# Editing a minibinder against oxoglutarate dehydrogenase inhibitor

A leucine stands out among the serines, arginines and other mostly polar residues in the surface loops of our target, the oxoglutarate dehydrogenase inhibitor of Actinomycetota. A helical minibinder of 80 residues sits against these loops. All structures and binding changes described here are computed predictions, not experimental observations.

Target sequence: MSDNSAASDVQVETTSVFRADLLKEMESGANATPATGSDVTPPSGSGMLVVKRGPNAGARFLLDRETITAGRHPESDIFLDDVTVSRRHAEFRLQDGSFEVVDVGSLNGTYVNREPRNSEVLSSGDEVQIGKFRLVFIEGSKS

Starting binder: SRKERIVRKLMKSPRKRRRFVRRYKRHMRKNGLGGNAIEQANKFAKGEIKSEERLENLLYDMLDTFSEEELEEILEEIEQ

Predicted structure:
Amino acid sequence: MSDNSAASDVQVETTSVFRADLLKEMESGANATPATGSDVTPPSGSGMLVVKRGPNAGARFLLDRETITAGRHPESDIFLDDVTVSRRHAEFRLQDGSFEVVDVGSLNGTYVNREPRNSEVLSSGDEVQIGKFRLVFIEGSKS
Amino acid sequence: SRKERIVRKLMKSPRKRRRFVRRYKRHMRKNGLGGNAIEQANKFAKGEIKSEERLENLLYDMLDTFSEEELEEILEEIEQ
């Protein structure tokens, strides 16, 4: 009973395997969400990051768990493949209904709206810079 | 791997870590890379980062900026 979040998903070990496969698909670009015409608002209680510029422009990452990792490490939930990104760069955390980006000891730092931050509570439309990647945060609608 | 061997040795030797940081700072200045990286390297050299996991992660991030040829040179220096 180490994790209350696991109660909604009983396939703990299988979930880990599926996450690794998802990362593999994201690296190949097969898992990238199409950018065309889809202005999808994330589900209530979730958030989304949209890559604004770069090789993965238009790619979308759902923020649907308490902690989503971002980095150059292949096991990162958000895999950003550039040397300007630390292997473990930042985390996006859901806390009291709000999303917060937290720099977890990156070499180059994390920026929110062009200002360096150790952490910052995000508002819809905020721009997060991790290395050379610029991502826009979009908040899910309320129910 | 070469990086793994370098990290293992640097984690065991504060003197080698300080020497490596001097090399890393020279490398970063030569390549025009960011000031936050220099600040983190200084904290590493001063022992201000207490978590071994965070220290190890920073070492990998630093080593990722070197070419394979440079990594071989670093490994040779460390193993002497």

At the start, the binder surrounds that leucine, Leu107, with Ala37 from helix 3 and Leu58, Asp61 and Met62 from helix 4. The binder's Asp64 forms salt bridges with target Arg72 and Arg87, and its Tyr60 rests against Arg87. Each design makes one edit to the running best and is compared with it.

## Design 1: alanine 37 to methionine

Binder Ala37, in helix 3, lies against target Leu107, and their backbones share a hydrogen bond. Methionine here is predicted to diminish binding. The binder can no longer be placed reliably, so its contacts are unknown. Where backbones approach this closely, a long side chain may not fit.

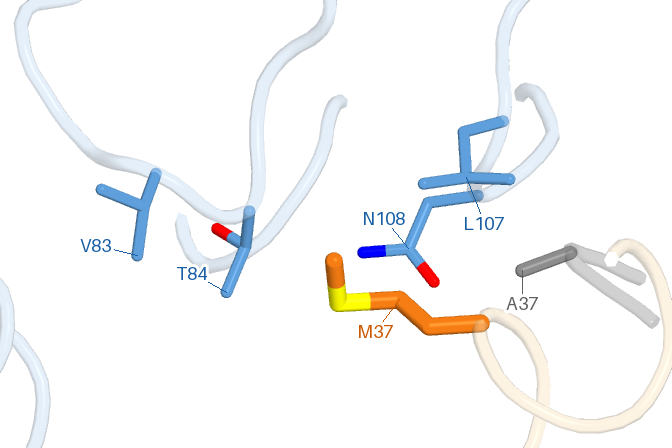
Alanine 37 to methionine near target Leu107 and Asn108, with the old side chain gray, the new one orange and target residues blue. The close-ups each come from a single predicted structure, whose polar contacts are dashed; some don't hold up in repeat predictions, and the text doesn't count them.

## Design 2: glutamine 40 to valine

One turn along helix 3, Gln40 only grazes target Ser106 and Leu107. Valine comes out ahead in the prediction and joins the running best. It settles against Leu107, probably because a compact hydrocarbon group suits the leucine better than a long, polar side chain does.

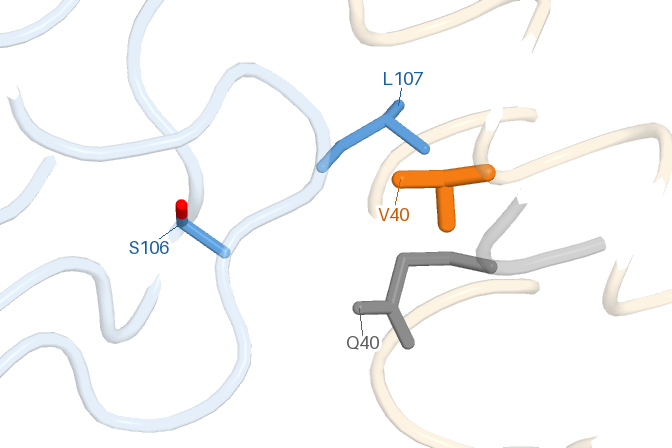
Glutamine 40 to valine beside target Ser106 and Leu107.

## Design 3: asparagine 57 to glutamine

Asn57, in helix 4, brushes target Arg88, and glutamine extends its amide by one carbon. The modelled interaction gets weaker, so asparagine stays. Gln57 makes only glancing contact with target Arg88 and Val104, which does not clearly explain the loss.

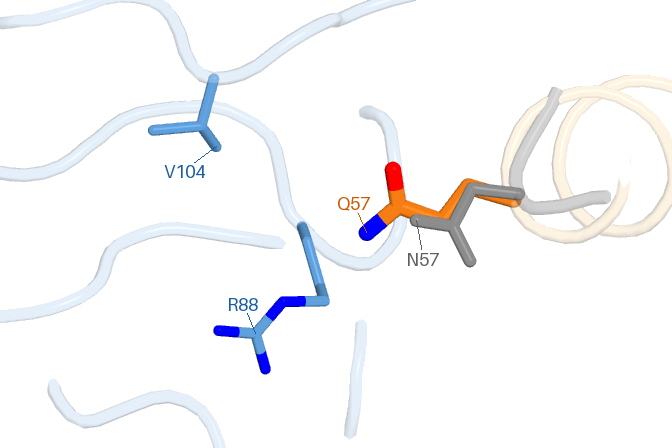
Asparagine 57 to glutamine near target Arg88 and Val104.

## Design 4: asparagine 36 to tyrosine

Asn36, in helix 3, hydrogen-bonds to the backbone of target Leu107 and leans on Asn108. The tyrosine design is expected to be a much stronger binder and becomes the running best. The hydrogen bond is gone, but Tyr36 lies across target Leu107, Asn108, Gly109 and Pro116. Covering more of the loop with a broad ring seems to outweigh losing one polar bond.

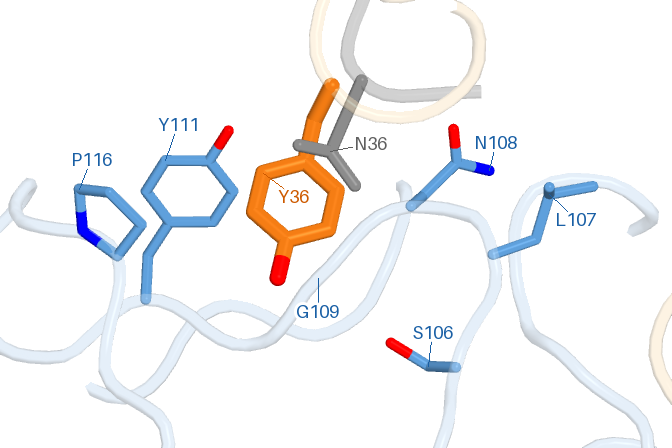
Asparagine 36 to tyrosine with target Leu107, Asn108, Gly109 and Pro116.

## Design 5: isoleucine 78 to valine

Ile78, in helix 5, has no lasting contact with the target. Trimming it to valine leaves predicted binding about the same, and the edit is not kept. Val78 is likewise away from the interface.

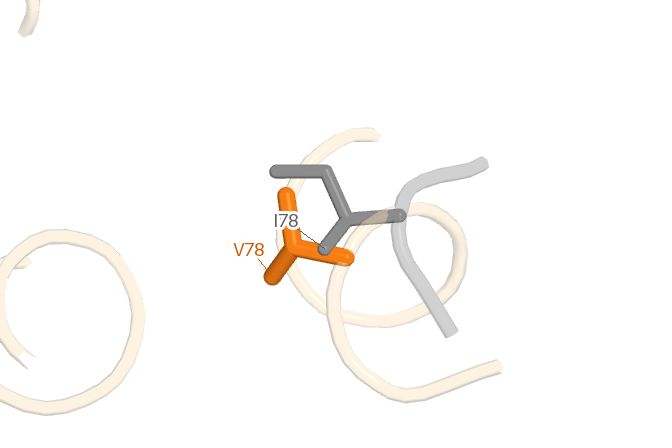
Isoleucine 78 to valine, with no target residue close enough to draw.

## Design 6: isoleucine 38 to glutamate

Ile38 belongs to helix 3 but does not steadily touch the target. With glutamate, the design comes out far behind in the prediction and is dropped. Glu38 makes no regular target contact either, so the cause is presumably indirect: replacing a hydrophobic side chain with a charge may disturb the packing that positions helix 3.

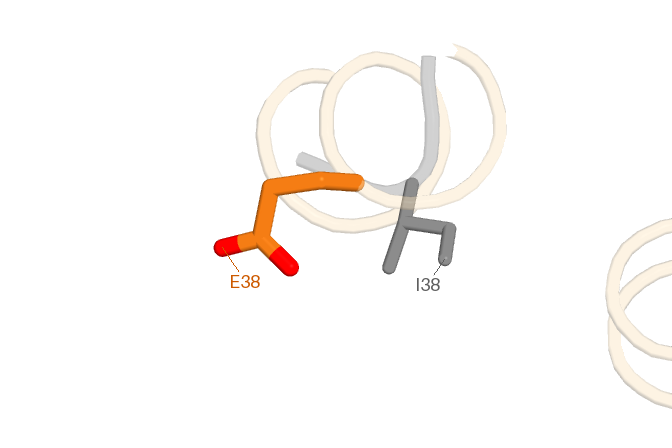
Isoleucine 38 to glutamate, with no target residue in drawing range.

## Design 7: glutamate 53 to tryptophan

Glu53, in helix 4, has no consistent partner on the target. Tryptophan is predicted to diminish binding, and glutamate remains. The large ring merely skims target Arg88 and Val104. That may be poor compensation for removing a negative charge near an arginine-rich surface.

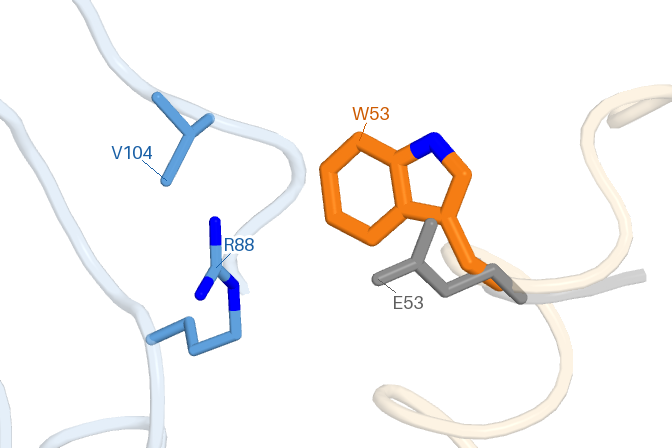
Glutamate 53 to tryptophan near target Arg88 and Val104.

## Design 8: valine 40 to leucine

Binder Val40 rests on target Leu107, and leucine adds one carbon while staying hydrophobic. The modelled interaction gets much weaker, so valine is retained. Leu40 still meets Leu107, but binder Arg54 loses its contact with target Gly105. The longer side chain may shift the binder on the loop, suggesting that size and shape matter here alongside hydrophobicity.

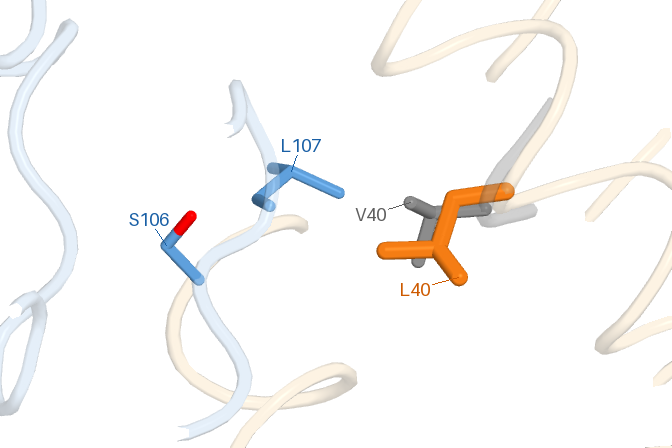
Valine 40 to leucine beside target Ser106 and Leu107.

## Design 9: aspartate 61 to glycine

Asp61, in helix 4, forms a salt bridge with target Arg72, hydrogen-bonds to Ser86 and the Arg87 backbone, and presses against Ser86 and Leu107. Glycine is predicted to diminish binding sharply and is discarded. No dependable bound arrangement emerges. Losing the carboxylate likely dismantles this polar network, and glycine may also loosen the helix.

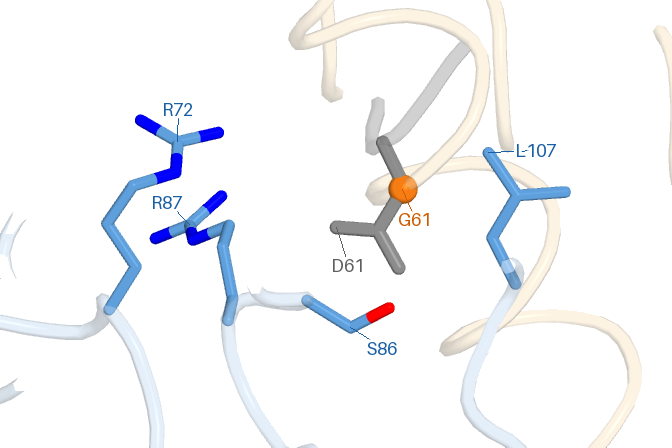
Aspartate 61 to glycine among target Arg72, Ser86, Arg87 and Leu107.

## Design 10: phenylalanine 44 to valine

Phe44, in helix 3, makes no sustained contact with the target. Valine is predicted to boost binding and is carried forward with Tyr36 and Val40. It gains no target partner, so contacts do not explain the improvement. A smaller residue might let the binder's helices settle differently.

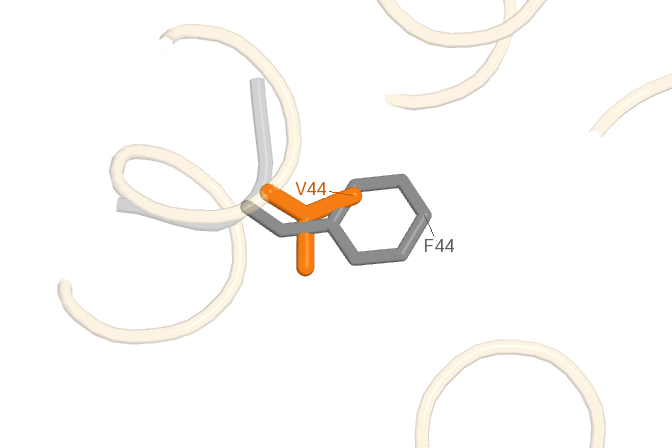
Phenylalanine 44 to valine, with the old binder laid onto the new pose and no target residue near enough to draw.

## Design 11: isoleucine 78 to valine

This helix 5 edit returns in a binder that now carries Val44, with Ile78 still clear of the target. The prediction is essentially level, and isoleucine stays. Valine again finds no target partner, consistent with a position that tolerates a small trim.

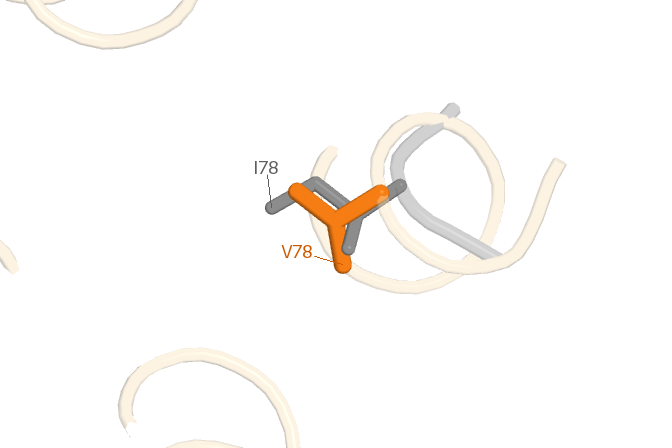
Isoleucine 78 to valine, with no target residue close enough to show.

## Design 12: glycine 34 to threonine

Gly34, in the loop before helix 3, lightly touches target Asn108. Threonine makes little difference to the modelled interaction and is not adopted. It keeps the same faint contact. Binder Tyr36 regains a contact with target Pro116 that comes and goes between designs, with no evident benefit here.

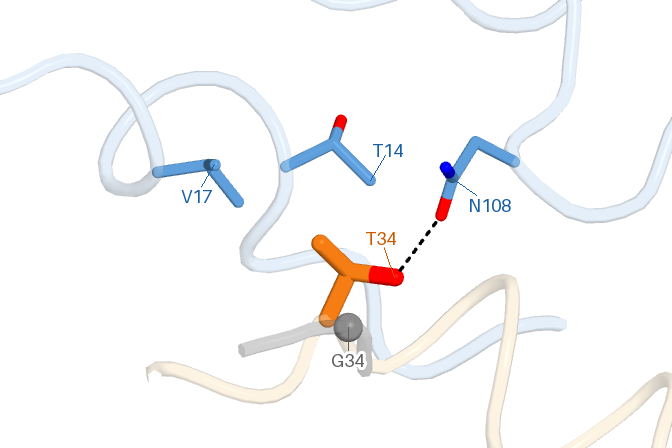
Glycine 34 to threonine near target Thr14, Val17 and Asn108, with the old binder laid onto the new pose.

## Design 13: tyrosine 36 to methionine

In the running best, Tyr36 covers target Leu107, Asn108 and Gly109. The methionine design is expected to be a weaker binder and is set aside. Met36 reaches Asn108 and Gly109 but misses Leu107, suggesting that a flexible chain covers this loop less well than a ring. A new salt bridge between binder Glu53 and target Arg88 does not make up the difference.

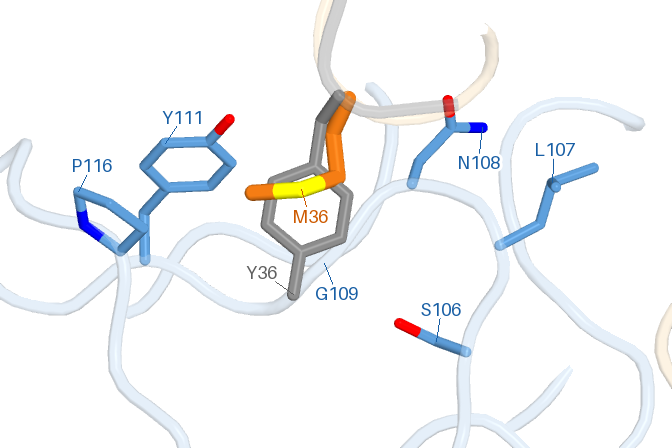
Tyrosine 36 to methionine with target Leu107, Asn108, Gly109 and Tyr111.

## Design 14: glutamate 4 to tyrosine

Glu4, in helix 1, has no regular target contact. With tyrosine, predicted binding hardly moves, and the running best stands. Tyr4 forms no lasting contact either, which probably explains why exchanging a charge for a ring matters so little.

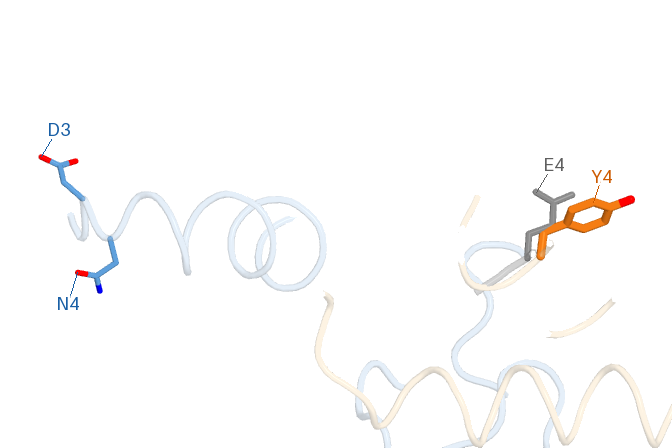
Glutamate 4 to tyrosine in the binder, near target Asp3 and Asn4.

## Design 15: asparagine 57 to tyrosine

Here an aromatic ring replaces Asn57, the helix 4 residue that just reaches target Arg88. The design falls far behind in the prediction and is not kept. Its placement on the target is too uncertain to assign contacts. Since glutamine also loses here, room for larger side chains may be limited.

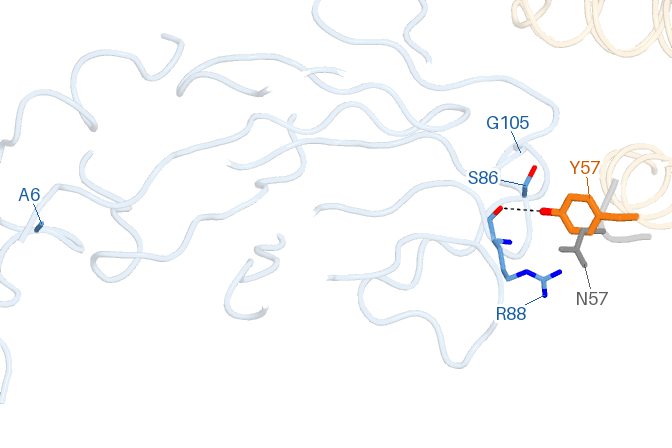
Asparagine 57 to tyrosine near target Ser86, Arg88 and Gly105.

## Design 16: tyrosine 36 to valine

This edit puts a short, branched side chain in place of the ring spanning target Leu107, Asn108 and Gly109. The modelled interaction gets weaker, so tyrosine remains. Val36 touches only Asn108. Like asparagine and methionine, it covers less of the loop than tyrosine, the likely reason all three trail it.

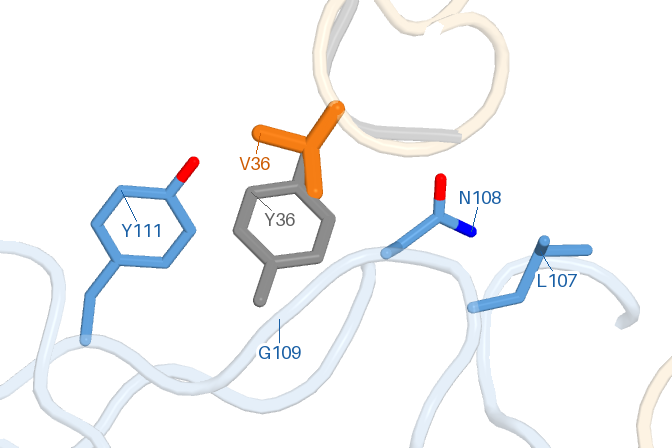
Tyrosine 36 to valine near target Leu107, Asn108 and Gly109, with the old binder laid onto the new pose.

## The overall best and what the predictions favor

Design 10 is the best overall, combining glutamine 40 to valine, asparagine 36 to tyrosine and phenylalanine 44 to valine. It is expected to be a much stronger binder than the start, and its interface is modelled with confidence.

Final binder: SRKERIVRKLMKSPRKRRRFVRRYKRHMRKNGLGGYAIEVANKVAKGEIKSEERLENLLYDMLDTFSEEELEEILEEIEQ

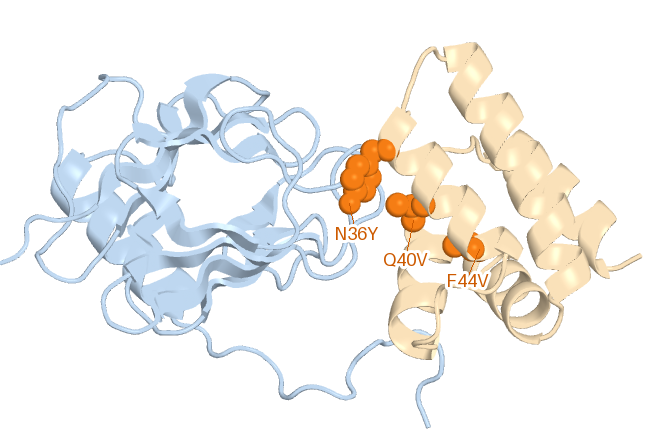
The final complex, with the target pale blue, the binder pale orange and side chains that differ from the start as orange spheres.

The predictions favor a close hydrophobic fit around target Leu107: a broad aromatic ring at binder position 36, a small alanine at 37 and a compact valine at 40. Binder Leu58 and Met62 complete the enclosure, though neither is varied here.

Beside this patch, they favor aspartate at binder position 61, which hydrogen-bonds to target Ser86 and the Arg87 backbone. In the final design, the salt bridges to target Arg72 and Arg87 come from binder Asp64, while binder Tyr60 and Arg54 rest on target Arg87 and Gly105, respectively. These three binder positions are also untested.

Away from direct contact, valine is preferred to phenylalanine at binder position 44, and isoleucine strongly to glutamate at 38. The predictions argue against longer side chains at 37, 40 and 57, tryptophan at 53, and giving up either the ring at 36 or the carboxylate at 61.